Mutating a nanobody against a DUF3558 family protein

The target is a DUF3558 family protein from Rhodococcus gannanensis, possibly one domain of it: MVAGFVFTSVLLVGCGTETVSGEAVGAPESASAGSGPFDGCVGIPDEALAAAGLDPTKKAPDEESGTLGWTICTVEGDGVYLMIAGTDMTLDGVRADSLTIDHRDVEVAGRLAVQHRRLYDTVEESCILAFGSAQGVTMLRLDAKLSNSDPGDLCLSLSDRAVGLVPYLPS

The starting nanobody, numbered sequentially rather than by an antibody scheme: EVQLVESGGGLVQAGESLRLSCAASGSDEIINMMGWYRQPPGKQREGVAAITIDGETDYAESVKGRFAISKANAKNTVYLQMNSLRPEDTAVYYCKVSGITATYWGQGTQVTVSS

Folding the sequences together gives this model.
Amino acid sequence: MVAGFVFTSVLLVGCGTETVSGEAVGAPESASAGSGPFDGCVGIPDEALAAAGLDPTKKAPDEESGTLGWTICTVEGDGVYLMIAGTDMTLDGVRADSLTIDHRDVEVAGRLAVQHRRLYDTVEESCILAFGSAQGVTMLRLDAKLSNSDPGDLCLSLSDRAVGLVPYLPS
Amino acid sequence: EVQLVESGGGLVQAGESLRLSCAASGSDEIINMMGWYRQPPGKQREGVAAITIDGETDYAESVKGRFAISKANAKNTVYLQMNSLRPEDTAVYYCKVSGITATYWGQGTQVTVSS
Repeated sequence: MVAGFVFTSVLLVGCGTETVSGEAVGAPESASAGSGPFDGCVGIPDEALAAAGLDPTKKAPDEESGTLGWTICTVEGDGVYLMIAGTDMTLDGVRADSLTIDHRDVEVAGRLAVQHRRLYDTVEESCILAFGSAQGVTMLRLDAKLSNSDPGDLCLSLSDRAVGLVPYLPS
Repeated sequence: EVQLVESGGGLVQAGESLRLSCAASGSDEIINMMGWYRQPPGKQREGVAAITIDGETDYAESVKGRFAISKANAKNTVYLQMNSLRPEDTAVYYCKVSGITATYWGQGTQVTVSS
């Protein structure tokens, strides 16, 4: 019996195999953005956090933030907190957000970031760097503790700390 | 957006105590930190106490040992217990909520400490 099945297999194999074997199936799921926003508690090594002057034993993931599309890690340091927040935004979305002010394009470790502050941060106790990627935006926010009576320039301090962290952020 | 309702202010004598509360409501924001600030008469607003989502506390040096911040685990509510009050603690006390990209302030509650 001529299995004419080569013609049926050719139709399925021709369309499915060429697409499936090469490009559609070969795309690594581990490399895609399907895993959600960047998680700074997991994606940054403890030694990089420590080199940035943070205490990796004092990482605090926010277990509830995912319901609003954010993945948040706060890490305590000497006189400061660093918040690492991932979300599905763009840098242009950050610039256009009416609740963000004092936008300034800066370069940190060779990457473009939007330095900014929150509207109504009238006591100037924090600074934010926002980094864009194919996965969305990662924000680094440095907050001075109230017990830190002389925190200095928080934006300069944040840029300094971020140099060793940037290589681990999504690109 | 987040709405903040403060309560517990009033007039007290030096050495007495007050407890302030602030309830945060709104489903659209993630609250990262909560705290209390104060504005004494004729002065700029200054930090008093802060608490992180995981319960870590931080205080201005001038209130350490006298004031205690806490939060209710099941509610977005923060408290400020103020003990051993002094006339220099007289101020409008503001609740602050730190969202991820936005800052929210309450309308303030007056605390007056008479000698």

Every structure here, and every gain, loss or tie, is a computational estimate rather than a measurement.

1. What does A102S+T103A do in the binder's CDR3? Ala102 rests on the target's Leu99, while Thr103 hydrogen-bonds to its Arg118 and lies against its Tyr120. Prediction: the variant scores level with the parent sequence, which is kept. Both packing contacts survive. The bond from position 103 disappears, and binder Lys96 gains a salt bridge to target Asp121, so that bond seems either dispensable or compensated.

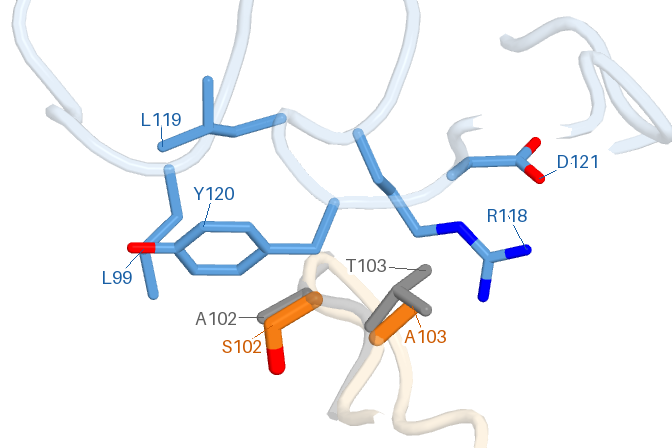
A102S+T103A near target Leu99, Arg118 and Tyr120, with old side chains gray, new ones orange and target residues blue. Each close-up shows one of several predicted models, with close polar atoms joined by dashes; the description keeps to bonds found in a majority of the models.

2. How does S27D+Y59I+G99D+Y104S fare? Binder Ser27 has no stable contact, Tyr59 grazes the target's Leu146 and Ser147, and Tyr104 grazes its Leu99. Binder Gly99 bonds through its backbone to target Arg118 and Arg141. Prediction: the effect is neutral, and the parent sequence stays. Asp99 makes the same backbone bonds, and the other three positions remain peripheral, which probably explains the tolerance.

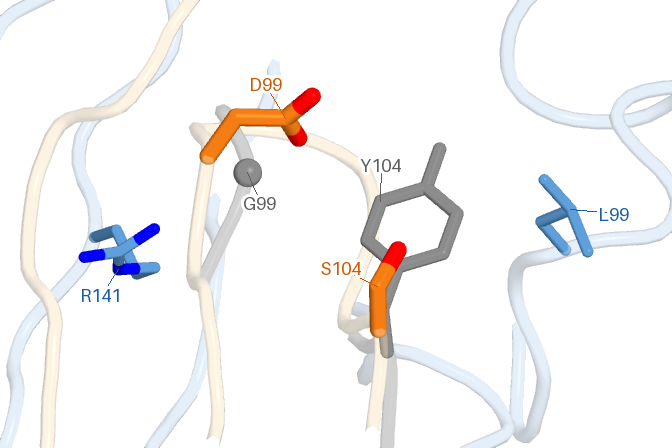
G99D and Y104S, with target Leu99 and Arg141.

3. What follows from S98P, where the binder's serine hydrogen-bonds to target Arg118? Prediction: the variant underperforms in silico and is dropped. Pro98 reaches target Arg118 and Arg141 through its backbone, but binder Asn32 loses its bonds to target Thr74 and Arg141, and binder Ile100 loses its own to Arg141. The rigid ring may distort this shared network.

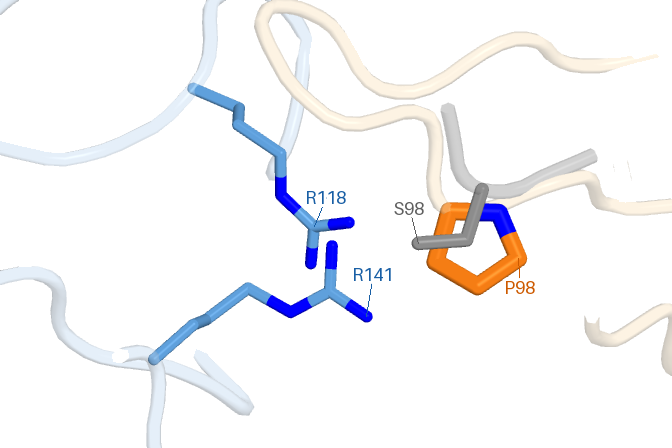
S98P beside target Arg118 and Arg141.

4. Does D28T matter, given that this CDR1 aspartate only brushes target Leu68? Prediction: there is no appreciable change, and the parent sequence stands. Threonine is just as loosely engaged, suggesting that the charge here contributes little.

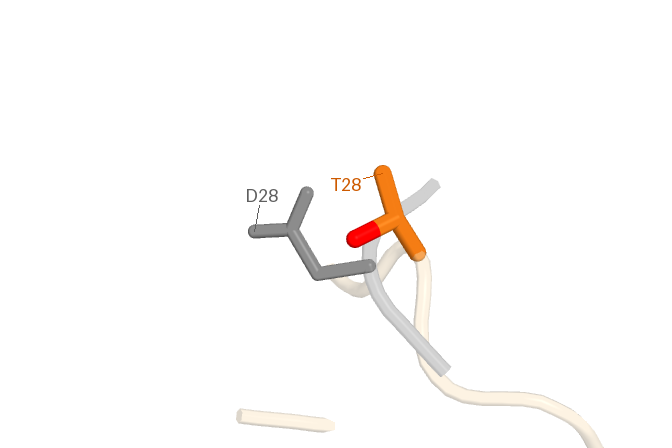
D28T, with no target residue close enough to draw.

5. What comes of D58M+T103I? In the binder's CDR2, Asp58 packs against target Lys145 and Leu146, and hydrogen-bonds to the backbone of Leu146 and Ser147 and to the Ser147 side chain. Binder Thr103 contacts target Arg118 and Tyr120. Prediction: the effect is strongly negative, and the variant is discarded. No reliable docking emerges. Methionine cannot reproduce the carboxylate's bonds, a plausible cause, although the two mutations are not separated.

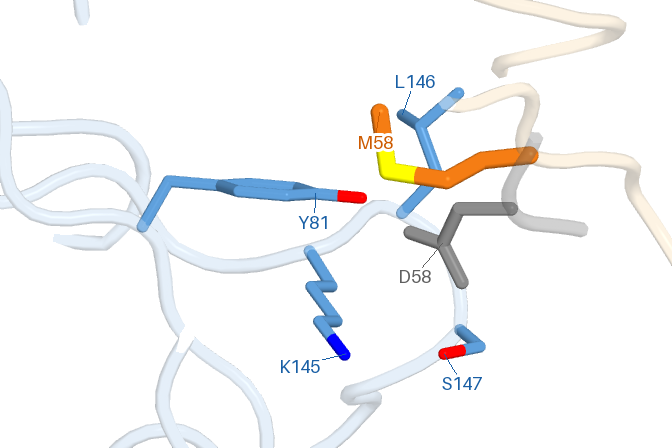
D58M with target Tyr81, Lys145, Leu146 and Ser147.

6. How do the two aromatics of D58W+T101F fare? Binder Asp58 holds the target's Lys145–Ser147 loop, and Thr101 lies on its Trp70 and Met139. Prediction: the variant scores far below the parent sequence and is set aside. Its placement on the target is again uncertain. Losing the aspartate is the common thread, though either ring could also crowd the interface.

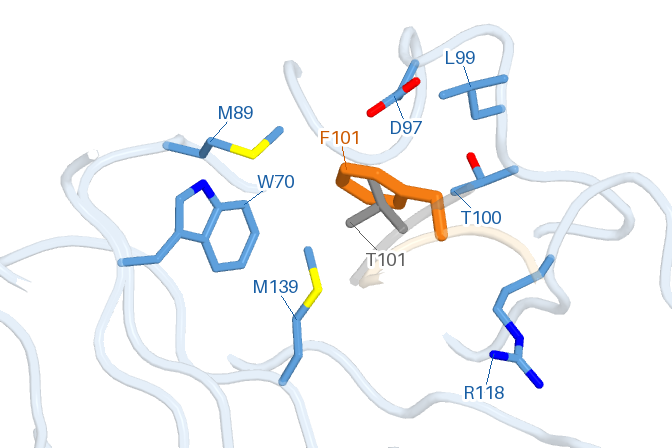
T101F among target Trp70, Leu99, Arg118 and Met139.

7. What about T57Y, at a binder threonine that only skims target Tyr81? Prediction: the variant is expected to bind more weakly and is not retained. Tyr57 finds no lasting partner, and binder Asn32 loses its bond to target Thr74. An indirect shift is possible, but the contacts give no clear explanation.

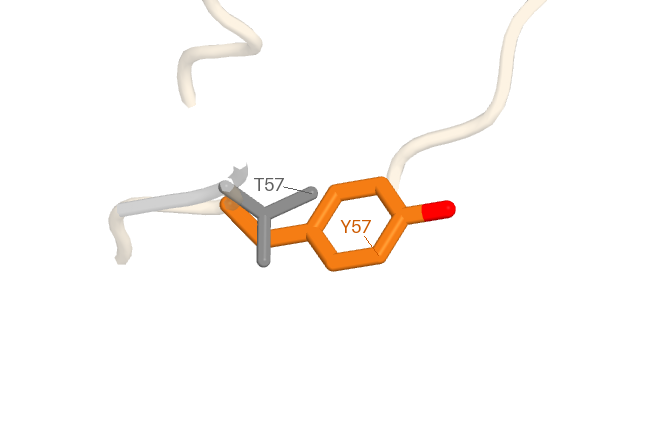
T57Y, with no target residue within drawing range.

8. What does I30P+E56F bring? In CDR1, binder Ile30 sits on target Ser65, Leu68, Trp70 and Ile72. In CDR2, binder Glu56 lies near target Glu76, a like charge. Prediction: the variant outperforms in silico and becomes the parent sequence. Pro30 keeps the same partners, while Phe56 packs against target Lys58, Glu76 and Tyr81. Binder Ile53 also meets target Asp62, though Ser98 loses its bond to target Arg118. Trading repulsion for aromatic packing is a likely benefit, but proline may contribute too.

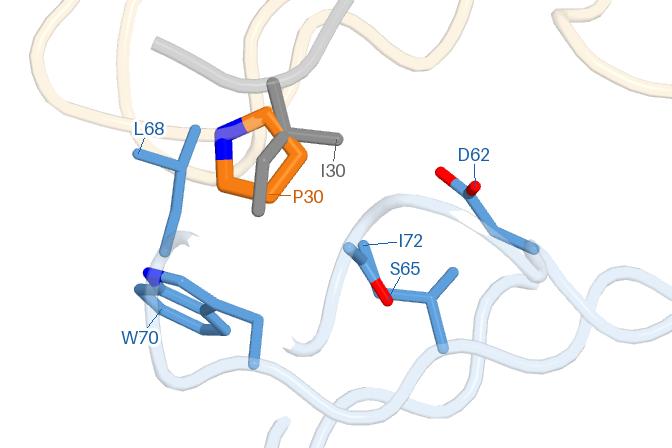
I30P with target Ser65, Leu68, Trp70 and Ile72.

9. Where does N32K+T57L lead? Binder Asn32 hydrogen-bonds to target Arg141, and Thr57 has only glancing contact with target Tyr81. Prediction: the effect is large and negative, so the parent sequence remains. Lys32 forms a salt bridge with target Asp62 and packs on Ile72 and Met83, but the Arg141 bond goes, as does binder Asp58's bond to the target Ser147 side chain. The new bridge apparently cannot offset the disruption, which either mutation could cause.

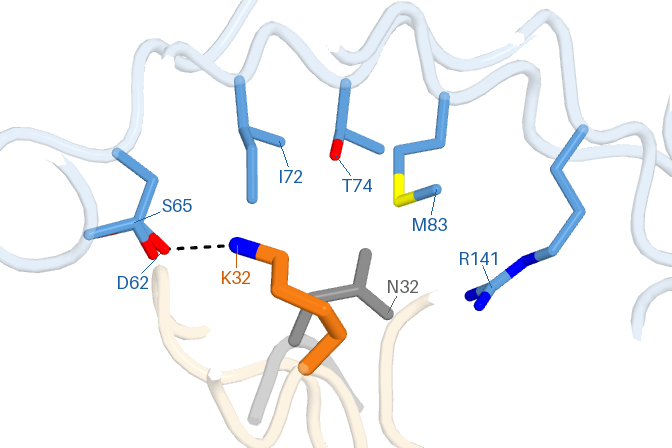
N32K amid target Asp62, Ile72, Met83 and Arg141.

10. What happens with P30L+S98A? Binder Pro30 covers the target's patch around Leu68, Trp70 and Ile72, while Ser98 now only grazes target Arg118. Prediction: the variant is expected to bind much more weakly and is rejected. Both replacements keep the same partners, so the contacts do not account for the drop. Altered loop shape or the missing hydroxyl might.

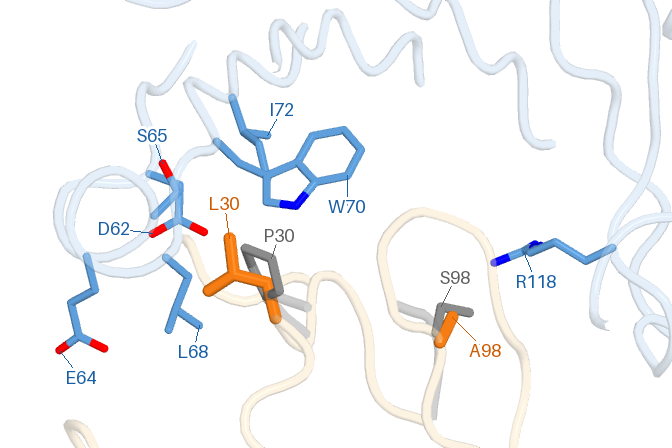
P30L+S98A with target Leu68, Trp70, Ile72 and Arg118.

11. How does F56Y+D58G compare? Binder Phe56 leans on target Lys58, Glu76 and Tyr81, and binder Asp58 bonds to target Leu146 and Ser147. Prediction: it falls far below the parent sequence and goes no further. No trustworthy binding mode is found. Removing the carboxylate is the likelier culprit, though the added hydroxyl is not tested alone.

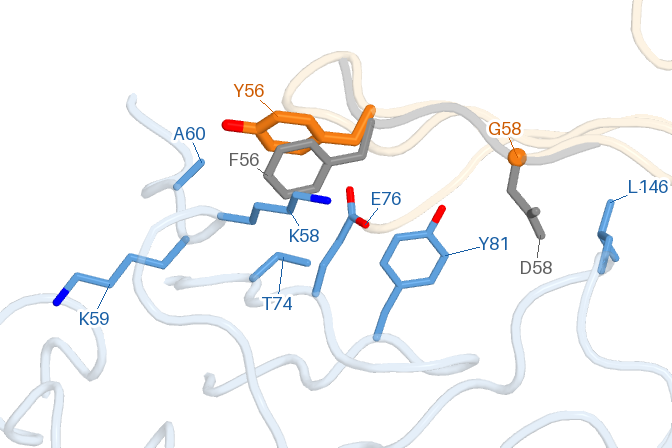
F56Y+D58G laid onto the parent sequence's pose, near target Lys58, Glu76, Tyr81 and Leu146.

12. What does D58E do, keeping the charge but lengthening the binder side chain that bonds to target Leu146 and Ser147? Prediction: the effect is negative, and aspartate stays. Glu58 keeps the packing and the Leu146 backbone bond but loses both bonds to Ser147, while binder Phe56 slips off target Tyr81. This single mutation suggests that the site needs the right reach as well as the charge.

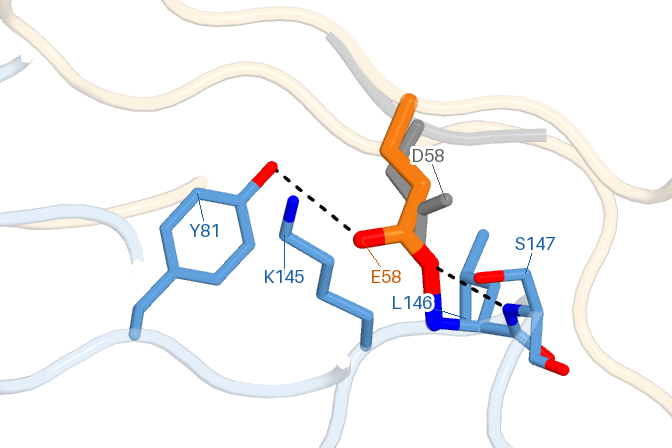
D58E beside target Lys145, Leu146 and Ser147.

13. Does E29Q make a difference, when binder Glu29 only brushes target Leu68 and Trp70? Prediction: the variant scores above the parent sequence and replaces it. Gln29 touches them just as lightly. Target Arg118 regains its bond to binder Ser98 and loses the one to Gly99. Shedding a charge near the target's acidic Asp62–Glu64 stretch may help, but direct contacts do not explain the gain.

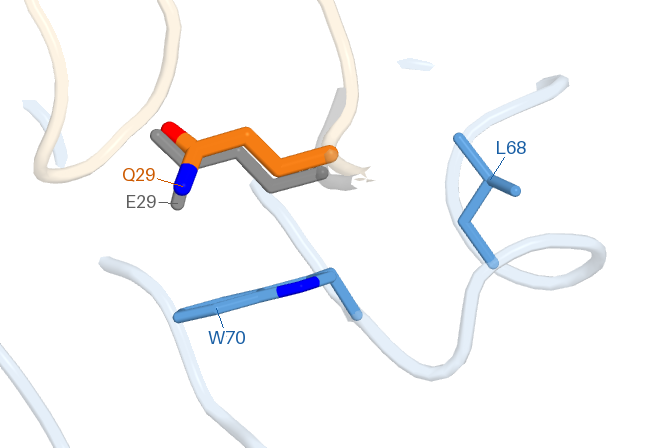
E29Q near target Leu68 and Trp70.

14. What is the effect of T101M+T103V? Binder Thr101 now hydrogen-bonds to target Asp97 and rests on Met139, while Thr103 bonds to target Arg118 and packs on Tyr120. Prediction: the result is a tie, and the parent sequence is unchanged. Met101 spreads over target Trp70, Met89, Val94, Asp97, Thr100 and Met139, and Val103 packs against Arg118, Tyr120 and Asp121. The extra packing may only repay the lost hydrogen bonds.

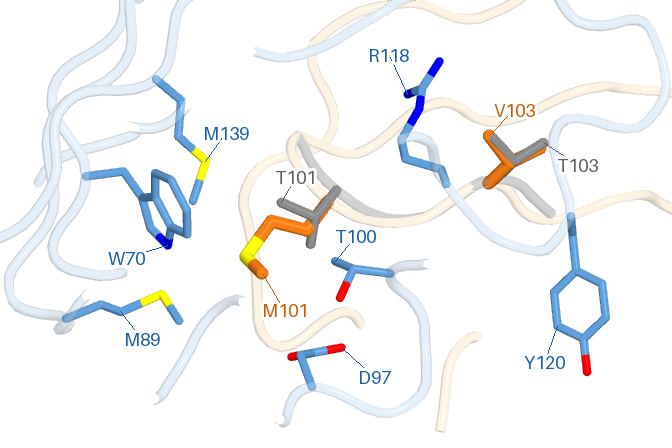
T101M+T103V with target Trp70, Asp97, Arg118, Tyr120 and Met139.

15. And T101M+A102S? Binder Thr101 contacts target Asp97 and Met139, and Ala102 sits against target Leu99. Prediction: the variant performs much like the parent sequence and is not adopted. Met101 makes the same broad contacts, while Ser102 loosens from Leu99. With two different companion mutations, filling this space brings no net predicted benefit.

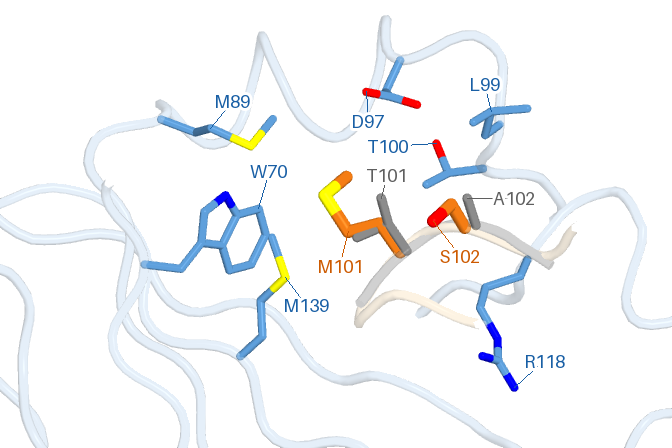
T101M+A102S with target Trp70, Asp97, Leu99 and Met139.

16. What does D54S+G99P change? Binder Asp54 packs on target Ala60, and the Gly99 backbone bonds to target Arg141. Prediction: the effect is neutral, so neither mutation is kept here. Ser54 only skims target Ala60, Pro61, Asp62 and Thr74. Pro99 bonds to both Arg118 and Arg141, consistent with position 99 working mainly through its backbone.

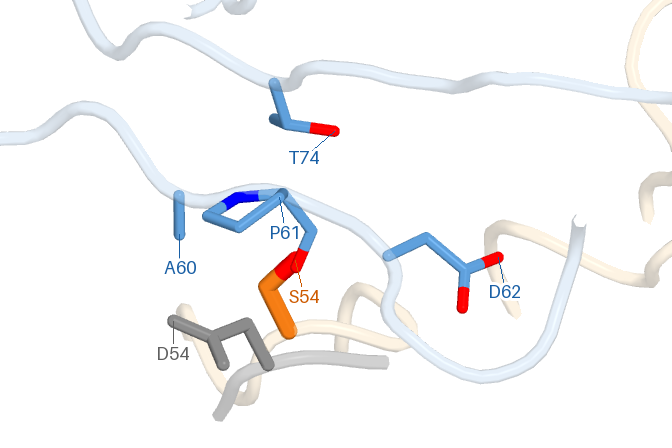
D54S near target Ala60, Pro61, Asp62 and Thr74.

17. How does K96Q+S98D+G99L+T103S fare? Binder Lys96 forms a salt bridge with target Glu125 but lies near the like-charged Arg118. Binder Ser98 and Thr103 bond to that arginine, and Gly99 to target Arg141. Prediction: the variant underperforms badly in silico and is abandoned. Asp98 pairs with both arginines but approaches target Asp143. The Glu125 bridge vanishes, binder Asn32 releases Arg141, and binder Tyr37 and Ala50 leave target Leu146. These costs plausibly outweigh the new pairs, though no one mutation can be blamed.

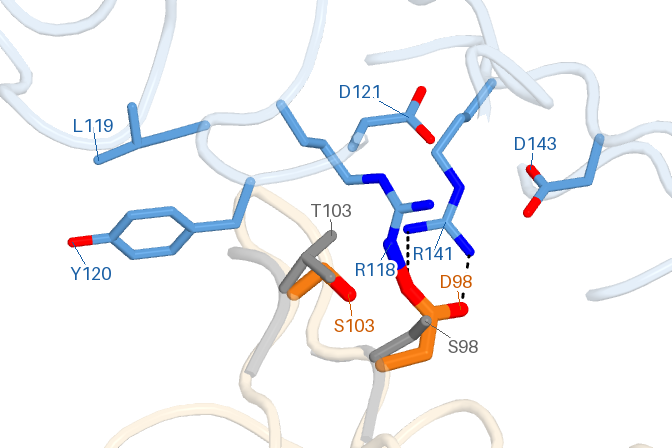
S98D and T103S with target Arg118, Tyr120, Arg141 and Asp143.

18. What results from I53G+D54S+I100F+T103V? Binder Ile53 and Asp54 rest on target Asp62 and Ala60, respectively. Binder Ile100 packs on target Trp70, Ile72 and Met83 and bonds through its backbone to Arg141, while Thr103 contacts target Arg118 and Tyr120. Prediction: the variant is expected to bind more tightly and becomes the parent sequence. Gly53 bonds backbone to backbone with target Glu63, and Ser54 hydrogen-bonds to Ala60, Pro61, Asp62 and Thr74. Phe100 keeps the old contacts and adds packing on target Ile84, Ala85, Met139 and Arg141, while Val103 lies on Arg118 and Tyr120. Glycine may let CDR2 settle closer as the ring fills a hydrophobic surface, but no mutation is isolated.

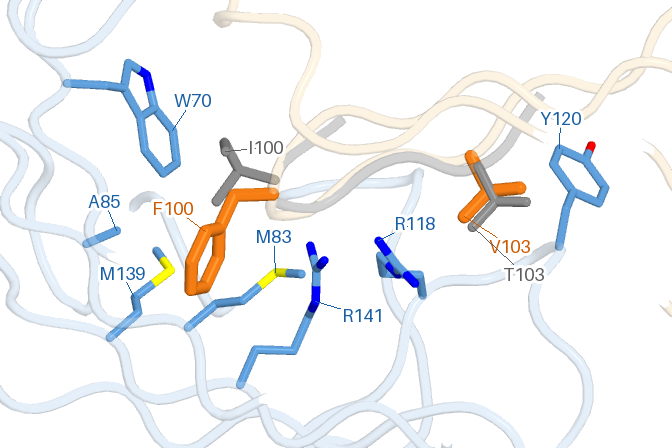
I100F and T103V with target Trp70, Met83, Arg118, Tyr120, Met139 and Arg141.

The best design carries E29Q+I30P+I53G+D54S+E56F+I100F+T103V and scores far above the start, with a confidently modelled interface: EVQLVESGGGLVQAGESLRLSCAASGSDQPINMMGWYRQPPGKQREGVAAITGSGFTDYAESVKGRFAISKANAKNTVYLQMNSLRPEDTAVYYCKVSGFTAVYWGQGTQVTVSS

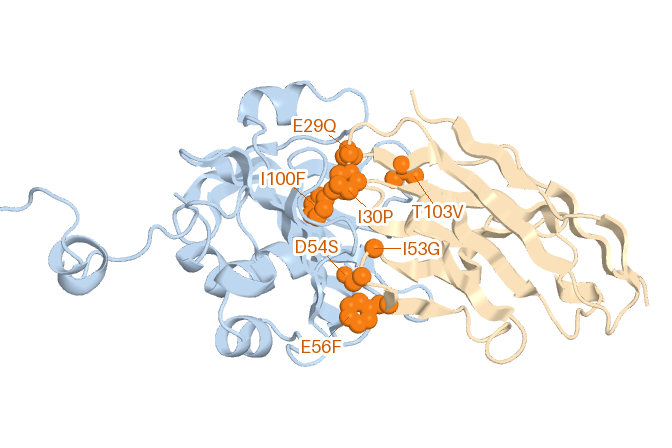
The final complex, with the target pale blue, the binder pale orange and side chains that differ from the start as orange spheres.

What does this target want from a binder? The predictions favor hydrophobic cover for its Trp70, Ile72 and Met83 surface, supplied by binder Pro30 and Phe100, and an aromatic at binder position 56 against target Tyr81. They favor small residues at 53 and 54 to bond with the target's Ala60–Glu63 stretch, and neutral glutamine over glutamate at 29. Apart from Gln29, these preferences come from mutations made together.

The clearest predicted requirement is aspartate at binder position 58, matched to the backbone of target Leu146 and Ser147. The models also favor keeping polar Asn32 and Ser98 for the target's Arg141 and Arg118, and positive Lys96 for its Asp121 and Glu125. Binder positions 28, 99 and 101 to 103 tolerate some substitutions. The predictions argue against replacing Asp58, even with glutamate, against bulk at 57 or proline at 98, and against gaining a salt bridge at the expense of established hydrogen bonds.